Client: What is the target, and where does the binder sit?

Consultant: It is a phage XkdN-like protein from Peptostreptococcaceae, possibly a single domain of it. The site spans several helices and loops, mixing glutamates with aromatic and other nonpolar side chains. Nothing here is measured: all structures and effects on binding are computed predictions.

Client: I have a 69-residue minibinder to start from.

The target sequence: MARNMEVITIEDILKRKEFFKNKKKEIKKLYVKSIDACIVVEKPDKELLFDVQEMDEEFADSYLVYECLKEPNLHSPEVLEAFKDKIKEPTDILFEIFDTFEVADIARKLVAMSGYDGVEEVEELKK

The starting binder: MAEKVREMLERARTREELVEALEEARARRLIKGVDYHRLVFYVYKYGDPDNVSEELVQEVIEAVEEAMQ

This is the structural model for those sequences.
Amino acid sequence: MARNMEVITIEDILKRKEFFKNKKKEIKKLYVKSIDACIVVEKPDKELLFDVQEMDEEFADSYLVYECLKEPNLHSPEVLEAFKDKIKEPTDILFEIFDTFEVADIARKLVAMSGYDGVEEVEELKK
Amino acid sequence: MAEKVREMLERARTREELVEALEEARARRLIKGVDYHRLVFYVYKYGDPDNVSEELVQEVIEAVEEAMQ
Repeated sequence: MARNMEVITIEDILKRKEFFKNKKKEIKKLYVKSIDACIVVEKPDKELLFDVQEMDEEFADSYLVYECLKEPNLHSPEVLEAFKDKIKEPTDILFEIFDTFEVADIARKLVAMSGYDGVEEVEELKK
Repeated sequence: MAEKVREMLERARTREELVEALEEARARRLIKGVDYHRLVFYVYKYGDPDNVSEELVQEVIEAVEEAMQ
């Protein structure tokens, strides 16, 4: 599985339209040890990533996870009704399920999905 | 406030209808996602599913106007 060192062209991009569409909507299944179960998260979009940069670091992690967690669906009427009297902020619901550092770990996975450290400098172009 | 969102809020009688108005406000970028989620949570905390009070509706209208700043 060698890395492709060829420079991508517009023709390559246009032939792969479905790949790039799906790349934006990537989902991942994550195993959480403390609950012995999996969750499903969706890759953050650009607007969300921009918004969290303006937030306090601790809250930014919570908000990022809250927006991107797709299963369980913490936005459903059933969940909101169940927790409305137990928490003060919608993102607090995460700490009814996850340990403090698990939320941070999930947030780091979400940032990695968004291309963090996904670009490497290579030797000068030969062509 | 966008005319459509204000009309939706003023006509809302159920909790779901208030949430629909808040969804429209977010979709139109009148409010940010964090404010949307806080307002939805507030509506669930204080709103009856089938009959939201006029006081709650007014509180939500004011909160949306404040969040738009």

How do they meet?

Consultant: The binder's third helix lays Val34, His37, Arg38, Phe41 and Tyr44 along the site. Its Arg15, Arg26 and Lys32 form salt bridges with the target's Glu81, Glu67 and Glu54, respectively. Each step makes swaps in the template, meaning the best binder so far, and is judged against it.

Client: What happens with Arg15His and Arg26Lys together?

Consultant: Predicted binding is reduced. In the second helix, His15 only grazes the target's Glu81, and Lys26 has no lasting contact. Both arginine salt bridges vanish together, so their effects cannot be separated.

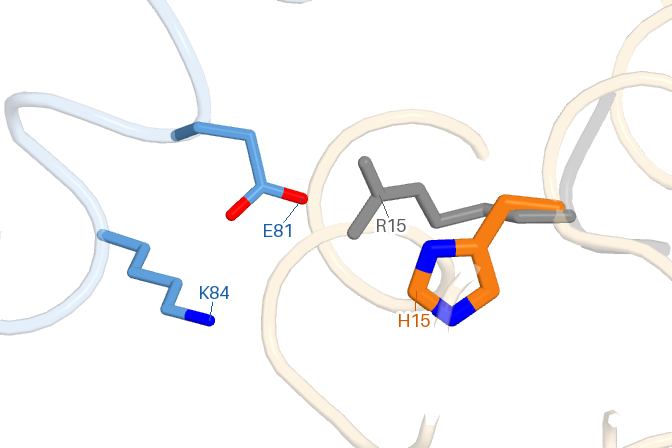
Arg15His near the target's Glu81 and Lys84, with the old side chain gray, the new one orange and target residues blue. Here and below, any dashes link polar atoms that lie close in one sampled model; the text counts only contacts that most of the models share.

Client: And Tyr44Asp?

Consultant: It is a much poorer predicted binder. Tyr44 rests against the target's Pro77 and Leu80, whereas the aspartate version cannot be placed reliably. A short, charged side chain probably suits that nonpolar patch badly.

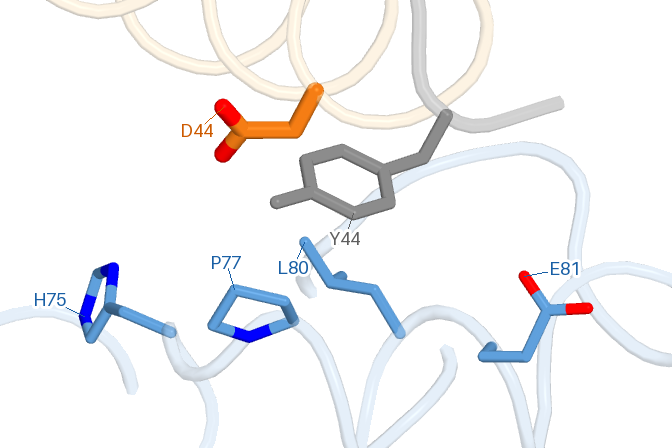
Tyr44Asp with the target's Pro77, Leu80 and Glu81.

Client: What about His37Leu?

Consultant: That is expected to hurt. His37 lies against the target's Tyr63, Tyr66 and His75 and hydrogen-bonds to Glu67. Leucine keeps the tyrosines and reaches Pro90, but loses His75 and Glu67. The position seems to need a polar group.

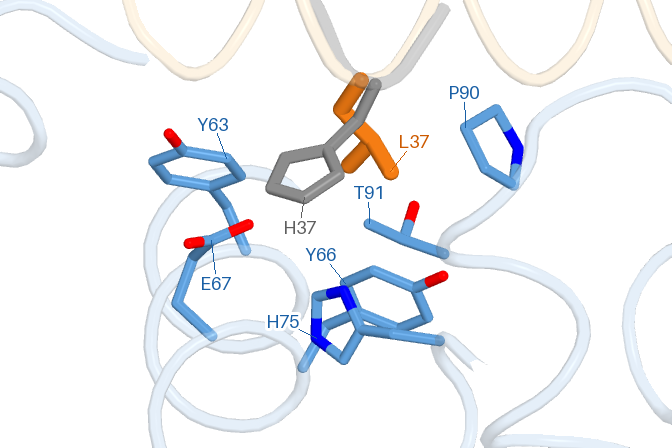
His37Leu among the target's Tyr63, Tyr66, Glu67, His75 and Pro90.

Client: How does Arg26Leu fare?

Consultant: Predicted binding is essentially unchanged. The salt bridge to the target's Glu67 goes, while the binder's Lys45 gains a hydrogen bond to the backbone of the target's Lys84. The bridge appears dispensable, though the template keeps its arginine.

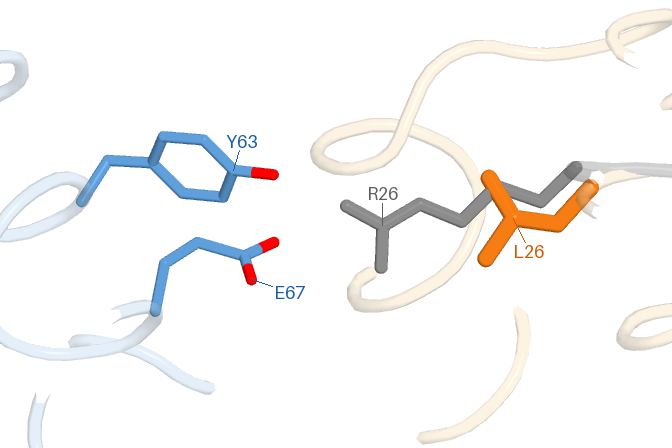
Arg26Leu beside the target's Tyr63 and Glu67.

Client: And Arg15Tyr?

Consultant: This is expected to be a weaker binder. Arg15 pairs with the target's Glu81, despite the like charge of nearby Lys84, while tyrosine finds no stable partner. Together with the histidine result, that suggests this salt bridge matters.

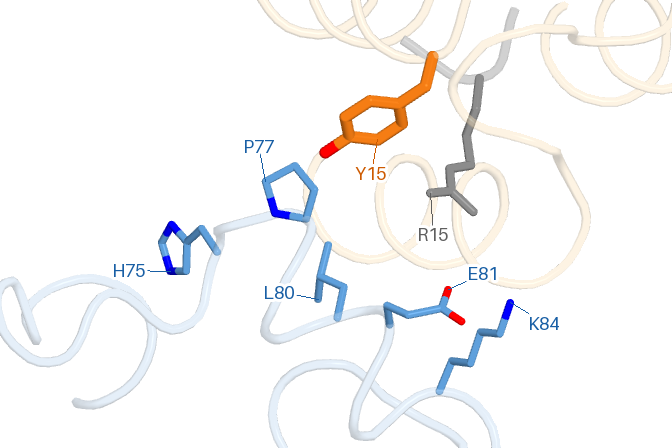
Arg15Tyr near the target's Glu81 and Lys84.

Client: Suppose we combine Gly33Arg and Lys45Phe.

Consultant: The pair is predicted to weaken binding sharply. In the template, Gly33 brushes the target's Tyr63 and Glu67, and Lys45 brushes Lys84 and Ile87. Bulkier replacements might crowd the interface, but no dependable arrangement emerges to show which is responsible.

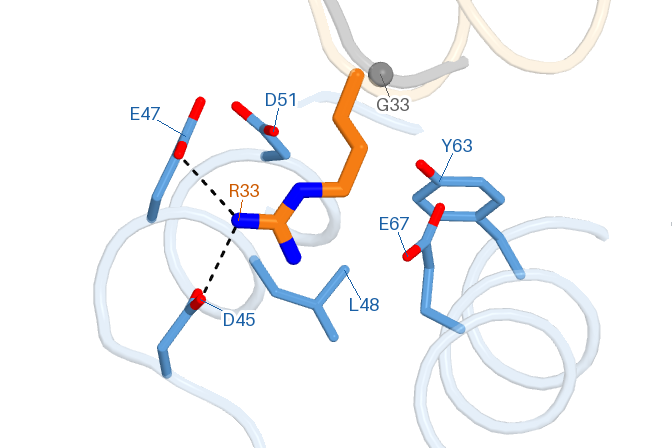
Gly33Arg with the target's Glu47, Asp51, Tyr63 and Glu67.

Client: What about Arg38Val with Lys45Glu?

Consultant: Predicted binding is greatly reduced. Arg38 normally bridges to the target's Glu89 and leans on Pro90; the variant's placement is uncertain. Removing one positive charge and reversing another plausibly suits this acidic site poorly, though neither swap is isolated.

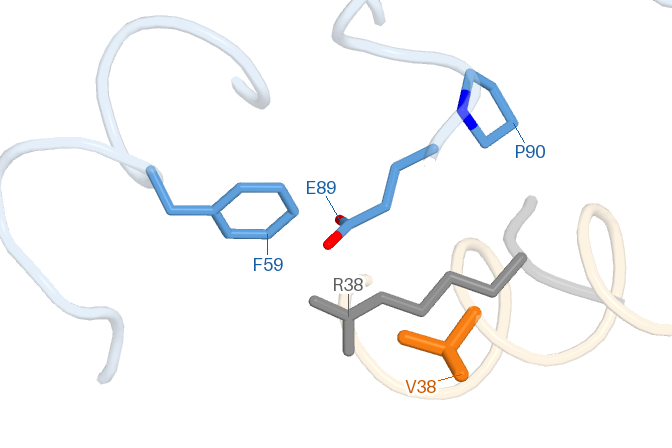
Arg38Val near the target's Phe59, Glu89 and Pro90.

Client: And Arg38Glu with Tyr44Leu?

Consultant: That makes a poorer predicted binder. Glu38 still touches the target's Pro90, but now faces Glu89 with a like charge. Leu44 retains the target's Pro77 and Leu80, and the binder's Arg26 switches from the target's Glu67 to Glu47. Repulsion may contribute, as may losing the aromatic ring.

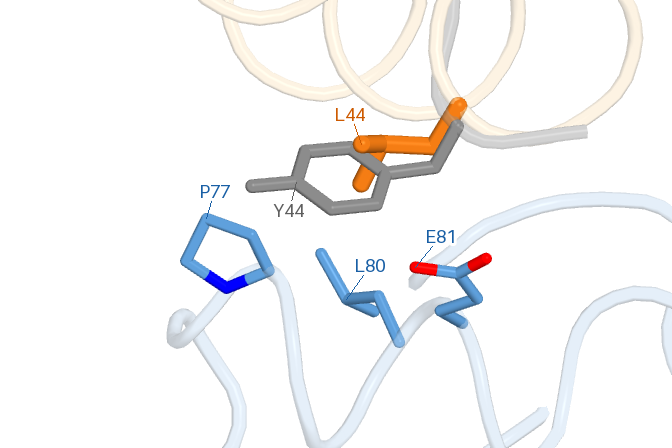
Tyr44Leu, made alongside Arg38Glu, with the target's Pro77, Leu80 and Glu81.

Client: How do Arg15Met and His37Phe do together?

Consultant: They are expected to hurt badly. The complex cannot be modelled with confidence. Methionine cannot reproduce the salt bridge to the target's Glu81, nor phenylalanine the hydrogen bond to Glu67, so both losses may count.

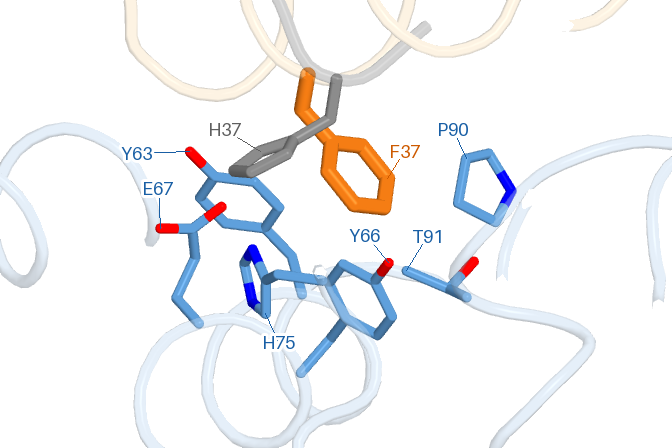
His37Phe among the target's Tyr63, Tyr66, Glu67 and His75.

Client: What does Lys45Leu do alone?

Consultant: It is predicted to weaken binding greatly. Leucine actually sits more closely against the target's Lys84 than lysine does, although the binder's Arg38 loses the target's Pro90. Those contacts hardly explain so large a drop. Every replacement of Lys45 so far accompanies a steep fall, hinting that its charge or hydrogen bonding matters.

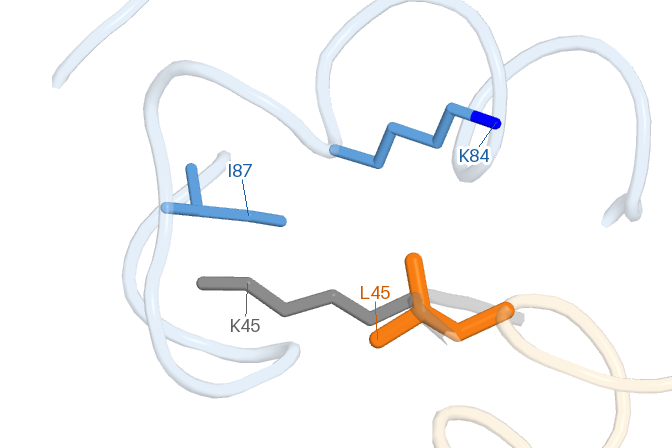
Lys45Leu beside the target's Lys84 and Ile87.

Client: And Arg26Gln with Tyr44Phe?

Consultant: Predicted binding stays about level, so the template stands. Gln26 gives up the bridge to the target's Glu67, while Phe44 covers Pro77 and Leu80 as tyrosine does. The hydroxyl looks unnecessary.

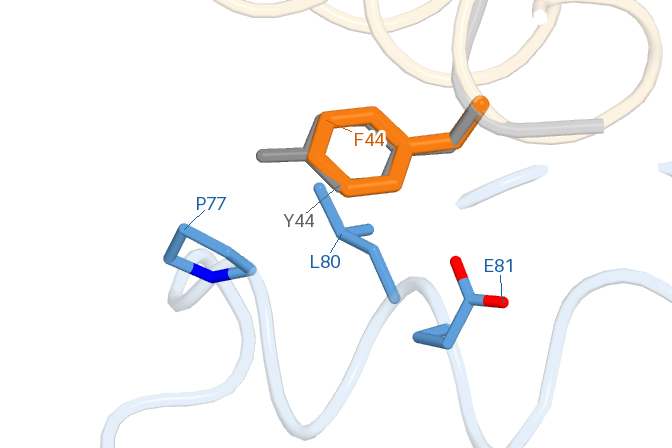
Tyr44Phe with the target's Pro77, Leu80 and Glu81.

Client: What about Tyr44Leu by itself?

Consultant: It is expected to be a weaker binder. Leucine still meets the target's Pro77 and Leu80, while the binder's Phe41 trades the target's Lys88 for Leu80. Since phenylalanine is tolerated and aspartate is not, a broad aromatic face probably covers this patch best.

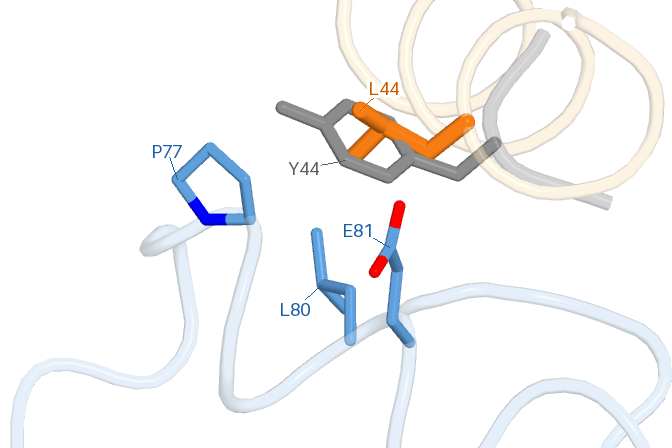
Tyr44Leu alone, near the target's Pro77, Leu80 and Glu81.

Client: And Phe41Leu?

Consultant: Predicted binding is improved, and this becomes the template. Leucine keeps the target's Lys84, Ile87 and Pro90, exchanging Lys88 for Glu89. The binder's His37 now reaches the target's Pro90, and Tyr44 gains contact and a backbone hydrogen bond with the target's Lys84. The smaller side chain may let the helix settle more snugly.

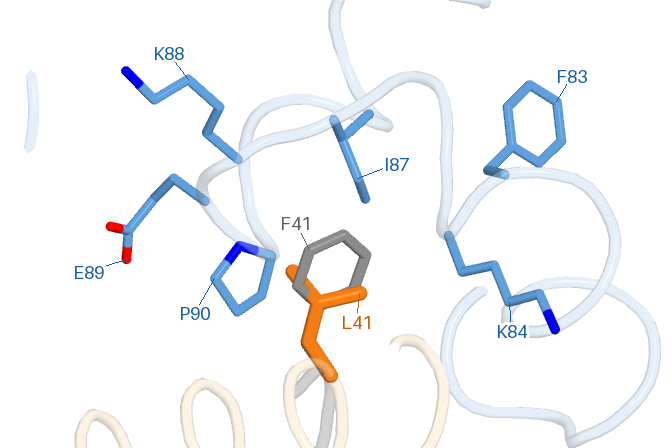
Phe41Leu among the target's Lys84, Ile87, Lys88, Glu89 and Pro90.

Client: What if we make Leu41Phe and Asp48Glu?

Consultant: That is expected to hurt. The binder's His37 loses the target's Pro90, and Tyr44 loses its hydrogen bond to the target's Lys84. Binder position 48, in a loop, stays clear of the target either way. The returning ring is the likelier cause, given the previous step.

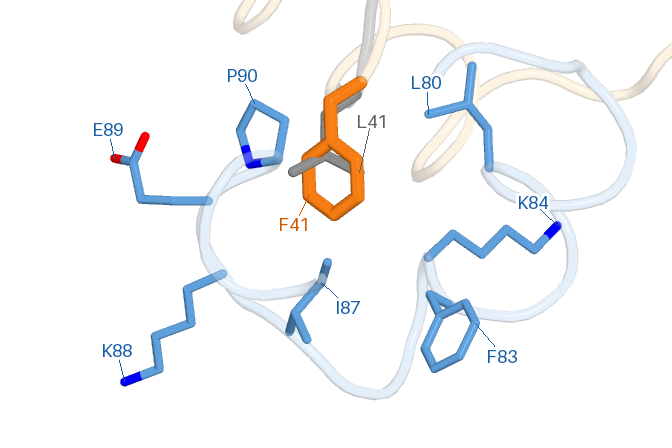
Leu41Phe near the target's Lys84, Ile87, Lys88, Glu89 and Pro90.

Client: How about Val40Ala?

Consultant: It gives a far poorer predicted binder. Val40, in the third helix, only skims the target's Leu80, and alanine loses that touch. So small a contact does not explain the result; valine may support the binder's own fold.

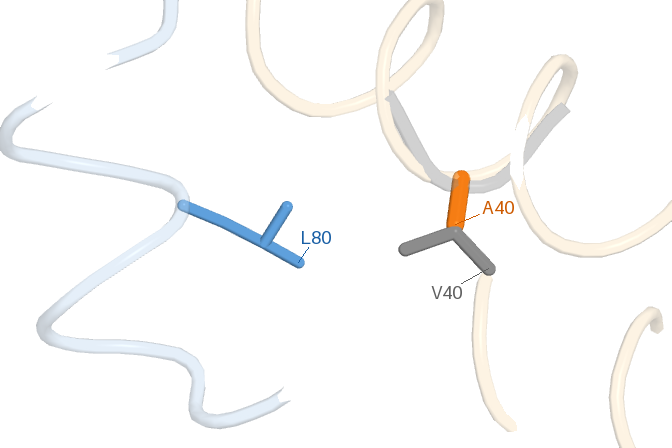
Val40Ala beside the target's Leu80.

Client: And His37Arg?

Consultant: This is predicted to strengthen binding, and it joins Leu41 in the template. Arginine turns the hydrogen bond with the target's Glu67 into a salt bridge and hydrogen-bonds to His75, keeping Tyr66 and Pro90 but leaving Tyr63. The binder's Arg26 releases that glutamate, and Tyr44 loses its backbone hydrogen bond. Arginine apparently combines a nonpolar stem with the polar tip that leucine and phenylalanine lack.

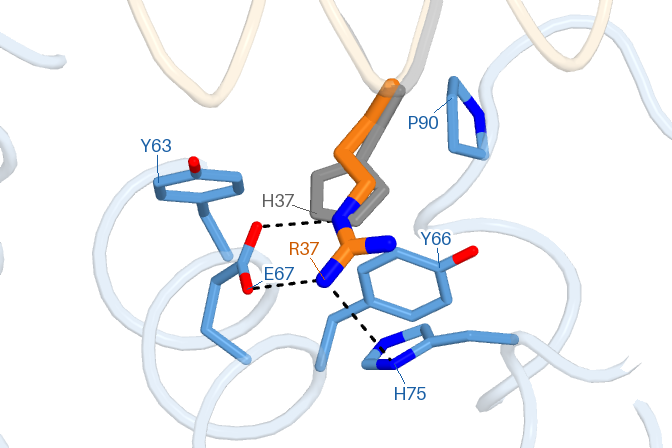
His37Arg among the target's Tyr63, Tyr66, Glu67, His75 and Pro90.

Client: What do Asn51Tyr and Met68Leu do together?

Consultant: They give a better predicted binder, and both enter the template. These loop positions make no persistent target contact before or after, so contacts do not explain the gain, and neither swap can take sole credit.

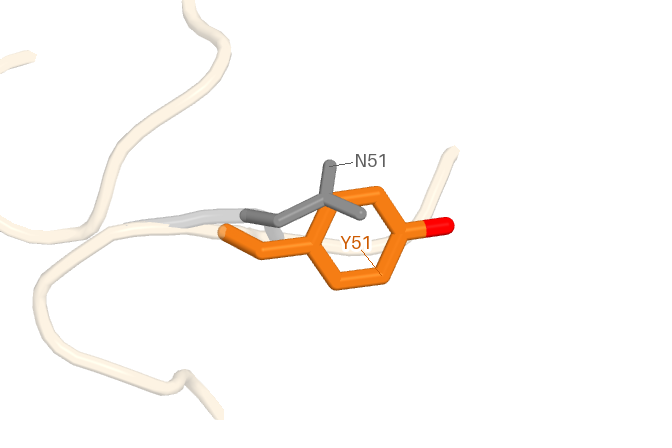
Asn51Tyr, with no target residue close enough to be drawn.

Client: Which design is best overall?

Consultant: The one carrying His37Arg, Phe41Leu, Asn51Tyr and Met68Leu. It is expected to be a much stronger binder than the start, and its interface is modelled with confidence.

Its sequence: MAEKVREMLERARTREELVEALEEARARRLIKGVDYRRLVLYVYKYGDPDYVSEELVQEVIEAVEEALQ

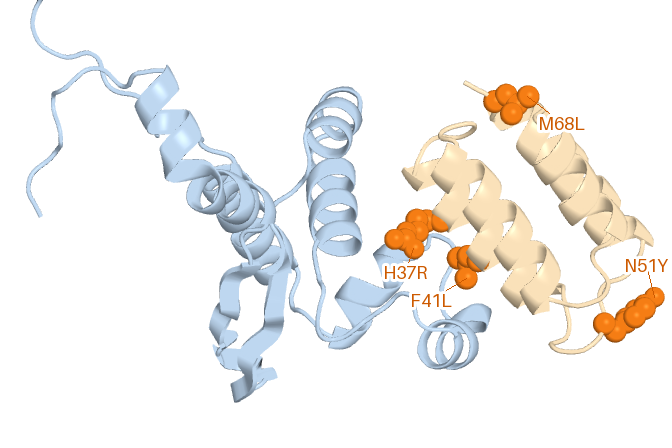
The final complex, with the target pale blue, the binder pale orange and side chains that differ from the start as orange spheres.

Client: So what does this target want from a binder?

Consultant: The predictions favor a helix with nonpolar contacts flanked by positive charges. On the binder, they favor arginine at 37 for the target's Glu67 and His75, leucine over phenylalanine at 41 for the target's Ile87 and Pro90, and an aromatic ring at 44 for the target's Pro77 and Leu80.

They also favor keeping the binder's Val40, Arg15 for the target's Glu81, and Lys45, which ends up hydrogen-bonded to the backbone of the target's Lys84 and Ile87. The binder's Arg38 suits the target's Glu89, though it is never swapped alone.

The binder's Val34 lies against the target's Met55, Phe59 and Tyr63, and its Lys32 pairs with the target's Glu54, but neither is varied. Its Arg26 and Arg29 finish paired with the target's Glu47, although position 26 tolerates substitution in the starting design.

On the binder, the predictions argue against a purely nonpolar residue at 37, aspartate or leucine at 44, shrinking Val40, and giving up the positive charges at 15, 45 and probably 38.